Client: The target is the Antitoxin SocA-like Panacea domain-containing protein.

Target sequence: MPESIDVANYFLTLEGETGEISNLKLQKLVYYAQGFSLALLGAPLFEERIEAWMHGPVVADLYRRFSQHGSNPIPMPAVFEPTCFSRDQTRLIKEVFEVYGQYSAWKLRQLTHEEDPWRDNYQEGAFSREIPRDEMQRYFRNHLVN

Starting minibinder sequence: PREQLPPLFAAWLQALADGSPAASELFLEVLRLLVRVYAAEGVRRARGDDEEDAMTDDEFYEELRDDIERNLGPGFDR

The two are predicted to dock like this:
Amino acid sequence: MPESIDVANYFLTLEGETGEISNLKLQKLVYYAQGFSLALLGAPLFEERIEAWMHGPVVADLYRRFSQHGSNPIPMPAVFEPTCFSRDQTRLIKEVFEVYGQYSAWKLRQLTHEEDPWRDNYQEGAFSREIPRDEMQRYFRNHLVN
Amino acid sequence: PREQLPPLFAAWLQALADGSPAASELFLEVLRLLVRVYAAEGVRRARGDDEEDAMTDDEFYEELRDDIERNLGPGFDR
Repeated sequence: MPESIDVANYFLTLEGETGEISNLKLQKLVYYAQGFSLALLGAPLFEERIEAWMHGPVVADLYRRFSQHGSNPIPMPAVFEPTCFSRDQTRLIKEVFEVYGQYSAWKLRQLTHEEDPWRDNYQEGAFSREIPRDEMQRYFRNHLVN
Repeated sequence: PREQLPPLFAAWLQALADGSPAASELFLEVLRLLVRVYAAEGVRRARGDDEEDAMTDDEFYEELRDDIERNLGPGFDR
């Protein structure tokens, strides 16, 4: 089973050396990759929890791994072996990158705020709640057919 | 976009029923189109929010620093 860091490193590798992906944007790309994997492949890409923060979905441990970069672009990994991904998972990650990678972190944040997985699980002033996988899967599937 | 989905689904299901090696390639095309359809619908839903000024990542980071610190603790950007 891949981890969220493997998905993140794949996105950073697809972006390349002259990349513009910040930690902020990376969290949203990873979120959408998980949502589509649940909806289209019937399984998660990674087992880590996604939490509903004030500014959208976040994998906390993943955010911490890149937090030293602040808002700056994260360099592509020096060594990355995407051998943990199936053919279908690889294509899904590439497609999410092509479609969602064109948007800023702020725009991606706005998109997540209009969707029930974040909206149903965010609570102001409380410890961050998990966004359940079954809610993500249901929401993404319902909006693929509508 | 959505108009392309029914014939693509039909071709994919036919390939599955036939045991055709084309089934896996057709599924990848279904996947590609579905991601694009979902994204287009999301952008349409968020159009009212497009009237707000876009933020750079630096501006956005400043807006969320308290949120990050609350969730990860002080020193998160060491």

Consultant: Every structure and binding outcome here is a computed prediction, not a measurement.

Client: Which binds the target more tightly, the binder with Arg2Lys or the starting design?

Consultant: Neither; they are predicted to be equivalent, so the start remains the incumbent. Arg2, in the binder's first helix, rests against target Asn146 and hydrogen-bonds to its backbone. Lysine only grazes that residue, which suggests the bond is worth little.

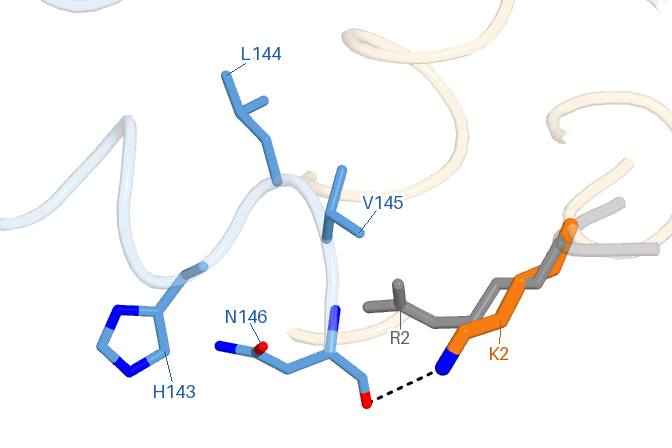
Arg2Lys, with the old side chain gray, the new one orange, and target His143 to Asn146 blue. Each close-up shows one of several predicted models, with close polar atoms joined by dashes; a bond that most other predictions lack is treated as absent in the text.

Client: How does Glu25Tyr/Val35Tyr affect recognition of the target?

Consultant: Predicted recognition suffers badly. In the binder's second helix, Glu25 forms a salt bridge with target Arg87, while Val35 nestles against target Phe36, Glu95 and Val99. The variant cannot be placed reliably. A ring may be too bulky at position 35, but this round does not separate the substitutions.

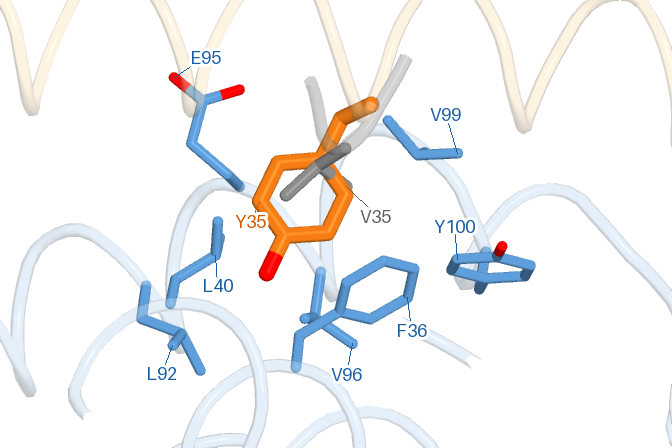
Val35Tyr among target Phe36, Leu92, Glu95 and Val99.

Client: Is Val35Trp alone an upgrade over the incumbent?

Consultant: No, it is a large predicted downgrade, again without a trustworthy bound arrangement. Tryptophan is hydrophobic like valine but much bigger, so the space by target Phe36 and Val99 probably needs something compact.

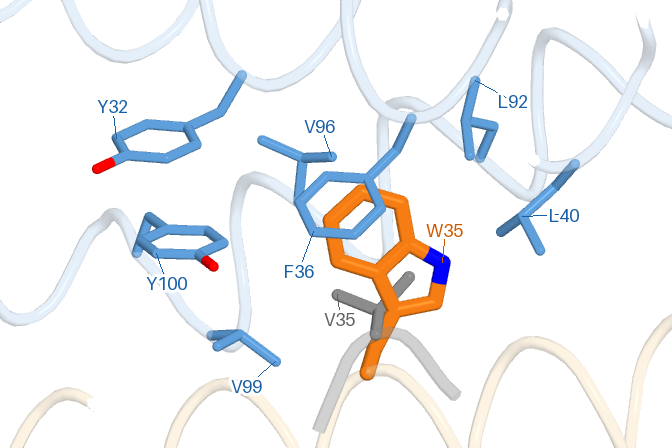
Val35Trp among target Tyr32, Phe36, Val99 and Tyr100.

Client: Does Leu64Ala leave the target bound more firmly?

Consultant: Yes, far more firmly in the prediction, and it becomes the incumbent. Leu64, in the binder's third helix, touches target Leu24 and His55; alanine keeps only His55. Binder Ser24 and Glu25 also lose their bonds to target Arg87. Those losses do not explain a gain, though the smaller side chain may let the helix settle more comfortably.

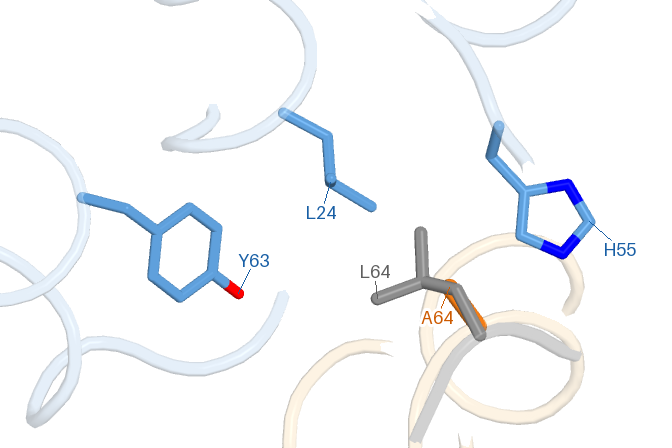
Leu64Ala beside target Leu24, His55 and Tyr63.

Client: Does Phe60Leu weaken or strengthen the grip?

Consultant: Neither, the modelled grip is essentially unchanged, and Phe60 stays. Its ring extends from the third helix to target Leu24, His55, Ala105, Trp106 and Arg109. Leucine gives up Ala105 and Arg109 but keeps the rest, and its backbone hydrogen-bonds to His55. A smaller hydrophobic group apparently suffices in this design.

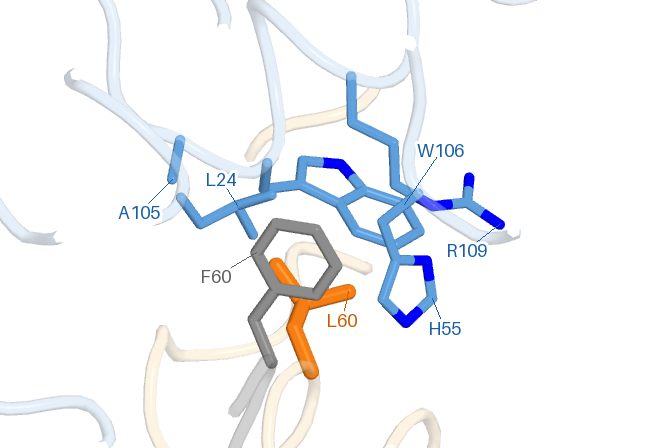
Phe60Leu among target Leu24, His55, Ala105, Trp106 and Arg109.

Client: Does Val35Lys/Arg70Ile represent an improvement in binding?

Consultant: No, a large predicted regression. Lys35 gains a salt bridge with target Glu98 but leaves target Phe36, and binder Arg36 loses its bridges to target Glu95 and Glu98. Arg70, in the third helix, only skims the target near Ser128, and isoleucine makes no lasting contact. I suspect the charge in valine's largely nonpolar site, although neither change is isolated.

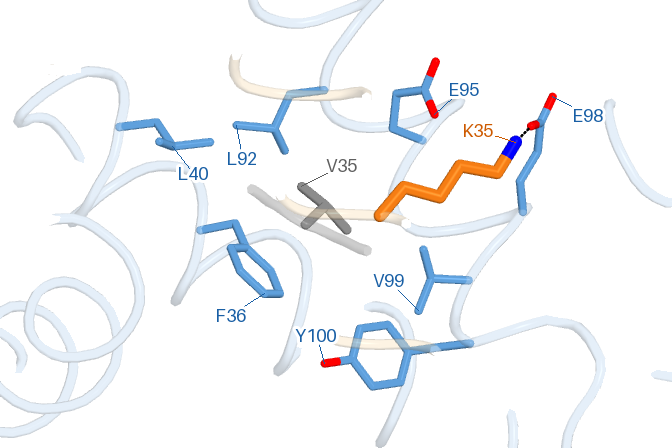
Val35Lys near target Phe36, Glu95, Glu98 and Val99.

Client: With Leu64Ala now in place, which binds more tightly, Val35Trp or the incumbent?

Consultant: The incumbent does, by a wide predicted margin. Tryptophan keeps target Phe36 and Val99 and trades Glu95 for Leu144, but its neighbours pay: binder Arg36 leaves target Val99, and binder Tyr38 loses target Glu115 and Phe140. The big ring seems to disturb how the second helix sits.

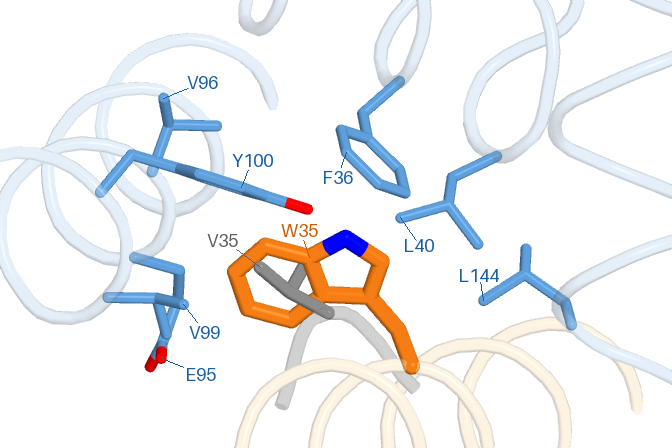
Val35Trp near target Phe36, Val99 and Leu144.

Client: What is the effect of Ala39Leu on recognition?

Consultant: Recognition is predicted to suffer greatly. Ala39, in the second helix, sits against target Tyr100, whereas leucine merely brushes target Val99, Gln102 and Tyr103. Binder Val35 also loses target Phe36, and binder Arg36 its bridge to target Glu95. There is probably room for little more than a methyl group.

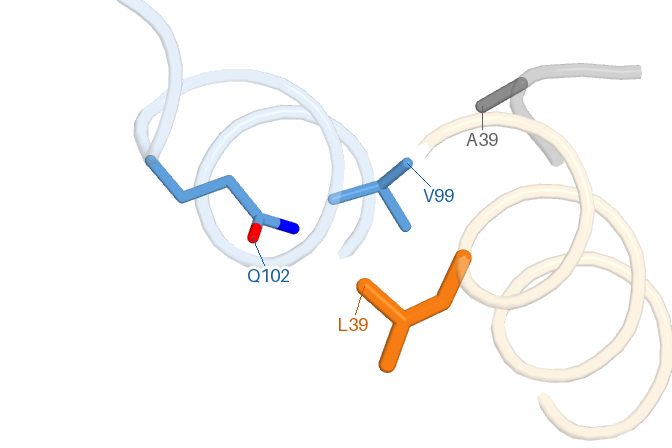
Ala39Leu near target Val99 and Gln102, with the old binder laid onto the new pose.

Client: Is Arg2Gln/Asp77Asn an upgrade?

Consultant: No, it is a predicted sideways move, and is not kept. Binder Arg2 now hardly reaches target Asn146, and glutamine finds no steady partner. In the binder's tail, aspartate and asparagine alike just graze target Ser67 and Gln68. Neither peripheral charge appears important.

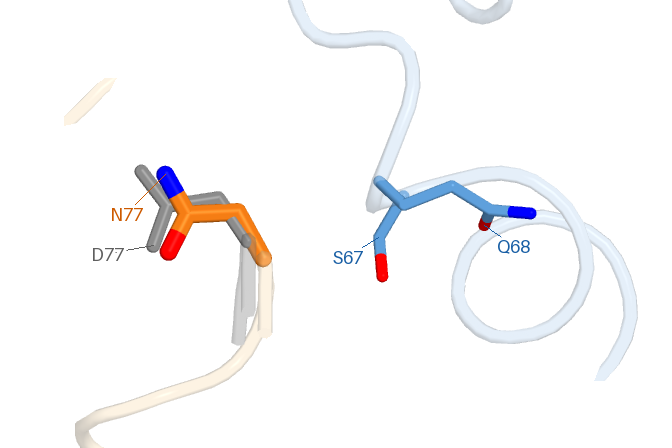
Asp77Asn beside target Ser67 and Gln68.

Client: I'm curious whether Arg2Lys/Tyr61Trp holds the target more firmly.

Consultant: Yes, much more firmly by prediction, and both join Leu64Ala in the incumbent. Trp61, in the third helix, lies on target Gly70 and Ser71 as tyrosine does, and its broader ring may cover that loop better. The first helix also engages: Lys2 meets target His143, and binder Leu5 and Pro6 reach target Leu144, although binder Tyr38 loses its bond to target Glu115. The earlier neutral result for Arg2Lys points toward tryptophan, but it comes from a different background, so the credit stays with the pair.

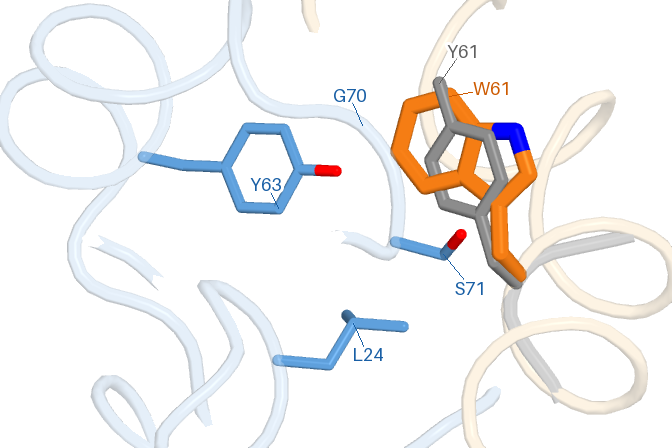
Tyr61Trp near target Leu24, Tyr63, Gly70 and Ser71.

Client: Does Phe9Trp improve binding?

Consultant: No; predicted binding is neither better nor worse, so Phe9 stays. From the first helix it touches target Leu40, Arg141 and Leu144. Tryptophan exchanges Leu40 for target Val145, which looks like an even trade of hydrophobic contacts.

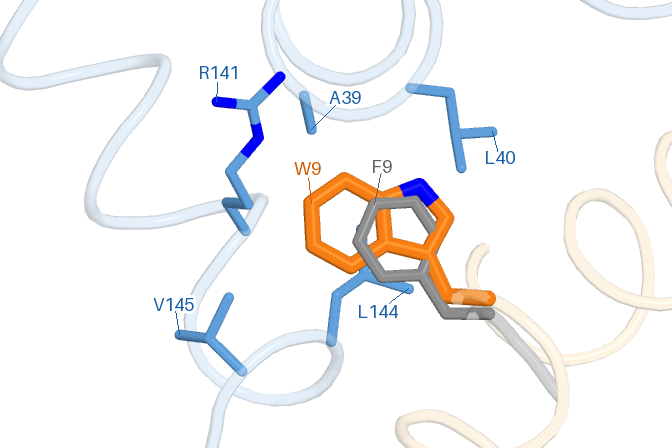
Phe9Trp among target Leu40, Arg141, Leu144 and Val145.

Client: Compare Phe60Leu/Ile68Ala with the incumbent: which binds more tightly?

Consultant: The incumbent is expected to. Leu60 loses target Leu24 and Arg109. Further along the third helix, Ala68 still meets target Trp53 and Tyr63, but offers those rings less surface than isoleucine. Since Phe60Leu alone is neutral in an earlier design, the cost plausibly comes from Ile68Ala or from shrinking both together.

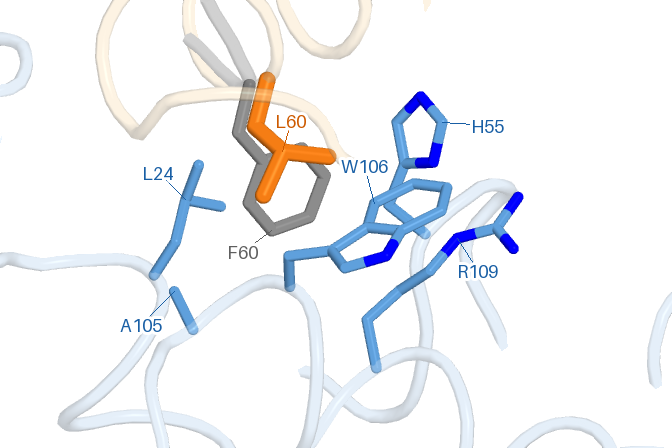
Phe60Leu beside target Leu24, His55, Trp106 and Arg109.

Client: Help me understand what Leu31Lys/Ala39Tyr does to recognition.

Consultant: Computed recognition suffers severely. Leu31, in the second helix, lies against target Leu40, Arg91, Leu92 and Glu95, while Ala39 touches target Tyr100 and bonds to it through the binder's backbone. The variant has no dependable placement. A charge between leucines or a ring in alanine's tight spot could each be responsible.

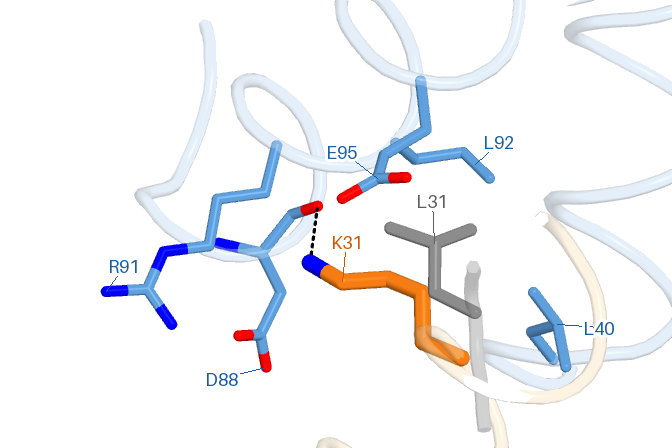
Leu31Lys among target Leu40, Arg91, Leu92 and Glu95.

Client: Would Tyr38Gln/Leu72Tyr be an upgrade?

Consultant: No, a steep predicted downgrade. Tyr38, in the second helix, contacts target Phe36, Tyr139, Phe140 and His143 and hydrogen-bonds to the nearby target backbone. Glutamine loses His143 and bonds only to Tyr139. In the third helix, Tyr72 gains hydrogen bonds to target Glu51, Trp53 and Ser128 but abandons leucine's contacts with target Ala60, Tyr63 and Arg64. The new polar bonds apparently cannot repay the combined losses.

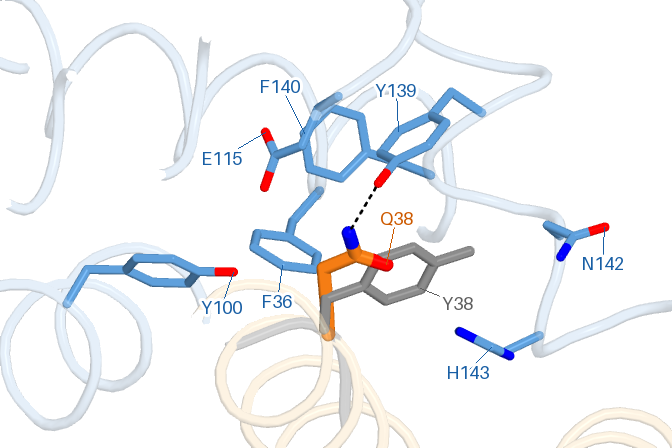
Tyr38Gln among target Phe36, Tyr139, Phe140 and His143.

Client: Is the target held more firmly with Leu5Gly?

Consultant: No, less firmly in the prediction. Leu5 rests on target His143 and Leu144, where glycine makes no stable contact, and binder Phe9 loses target Leu40 and Arg141 too. Besides removing the side chain, glycine may loosen the first helix.

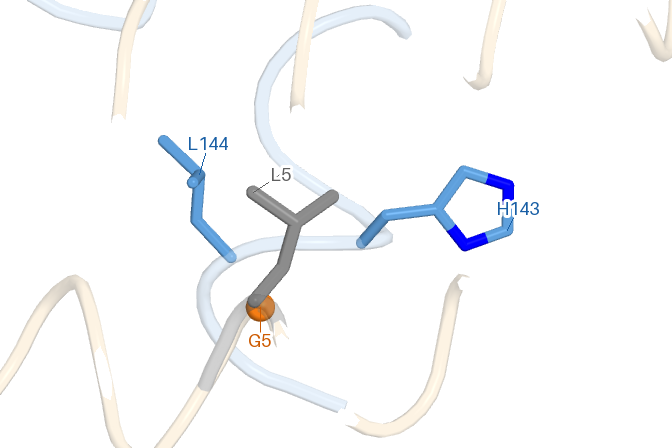
Leu5Gly beside target His143 and Leu144.

Client: Does Leu28Ser weaken or strengthen the grip?

Consultant: It greatly weakens the predicted grip. Both residues touch target Arg91 from the second helix, but small, polar serine is less suited to covering arginine's hydrocarbon stem. Binder Glu25 gains a salt bridge to that arginine, yet binder Lys2 and Leu5 come away from target His143, so the damage may spread beyond the site.

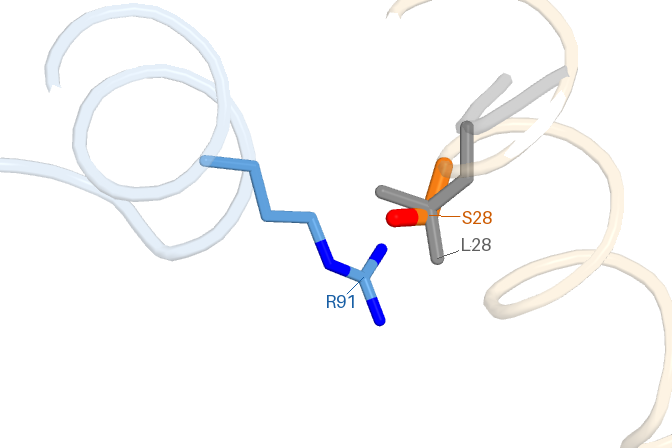
Leu28Ser beside target Arg91.

Client: Is Ser24Pro an improvement in binding?

Consultant: No; modelled binding is about the same, and serine stays. Ser24 hydrogen-bonds to target Arg91, and proline keeps a link through its backbone. The position is near the start of the second helix, where proline is probably easier to accommodate.

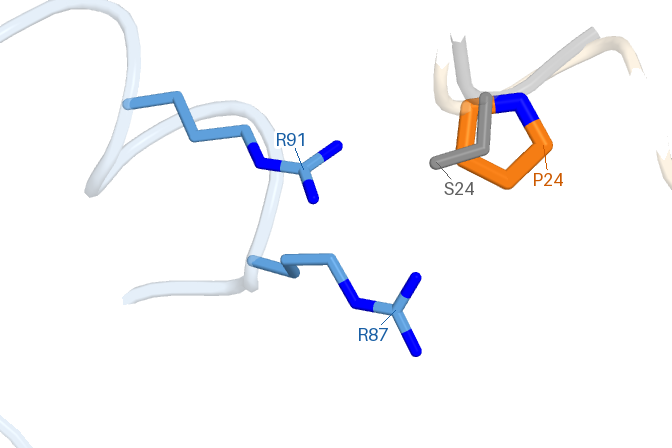
Ser24Pro near target Arg87 and Arg91.

Client: Which binds more tightly, Phe60Tyr/Asn71Gly or the incumbent?

Consultant: The incumbent, according to the prediction. Tyr60 keeps all of phenylalanine's partners and adds a hydrogen bond to the backbone of target His55. Asn71, in the third helix, bonds to target Trp53 and Ser128; glycine loses both, and binder Leu72 slips off target Trp53 and Ala60. That makes Asn71Gly the likelier cause, though it is not isolated.

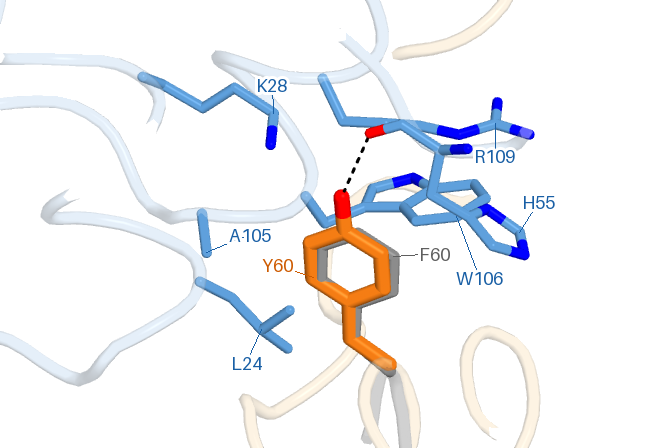
Phe60Tyr among target Leu24, His55, Trp106 and Arg109.

Client: How well is the target recognised with Asp57Ala/Arg78Ile?

Consultant: Predicted recognition suffers heavily. Asp57, in the third helix, only brushes target Glu20, Ser22, Ser71 and Ala105, and the terminal Arg78 grazes target Gln68. Neither replacement holds a contact. Binder Asp58 loses its bond to target Ser71 and binder Trp61 leaves target Gly70, hinting at a shifted helix, but the direct contacts do not explain so large a drop.

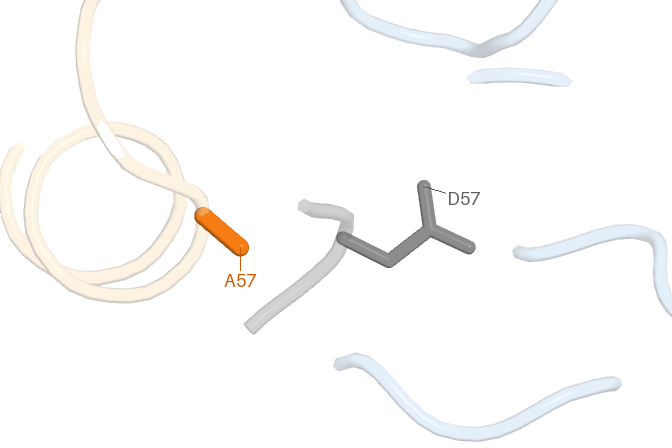
Asp57Ala, with the old binder laid onto the new pose and no target residue close enough to draw.

Client: Which design is best overall?

Consultant: The one carrying Arg2Lys/Tyr61Trp/Leu64Ala. It is predicted to bind far better than the start, with a confidently modelled interface.

Its sequence: PKEQLPPLFAAWLQALADGSPAASELFLEVLRLLVRVYAAEGVRRARGDDEEDAMTDDEFWEEARDDIERNLGPGFDR

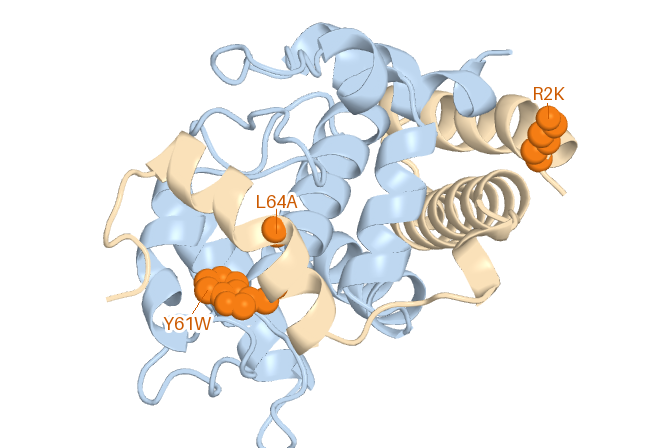
The whole final complex, with the target pale blue, the binder pale orange, and the Arg2Lys/Tyr61Trp/Leu64Ala side chains as orange spheres.

Client: What does this target want from a binder?

Consultant: The predictions favor a closely fitted second helix: leucines at 28 and 31 against target Arg91, compact Val35 by target Phe36 and Val99, tiny Ala39 against target Tyr100, and Tyr38 among the target's aromatic rings. In the first helix, they favor Leu5 and an aromatic residue at 9, both against target Leu144.

In the third helix, they favor a hydrophobic residue at 60 and a small alanine at 64 by target His55, and Trp61 over target Gly70 and Ser71, a gain seen together with binder Lys2. Binder Asp57, Ile68, Asn71, Leu72 and the terminal Arg78 look worth keeping, though that evidence comes from paired substitutions. Binder positions 2, 24 and 77 tolerate the changes tried.

The predictions argue against bulk at 35 or 39, against stripping the leucines from 5 or 28, and, less certainly, against charge at 31 or 35 and glycine at 71. An added hydrogen bond or salt bridge should not be expected to make up for lost hydrophobic fit.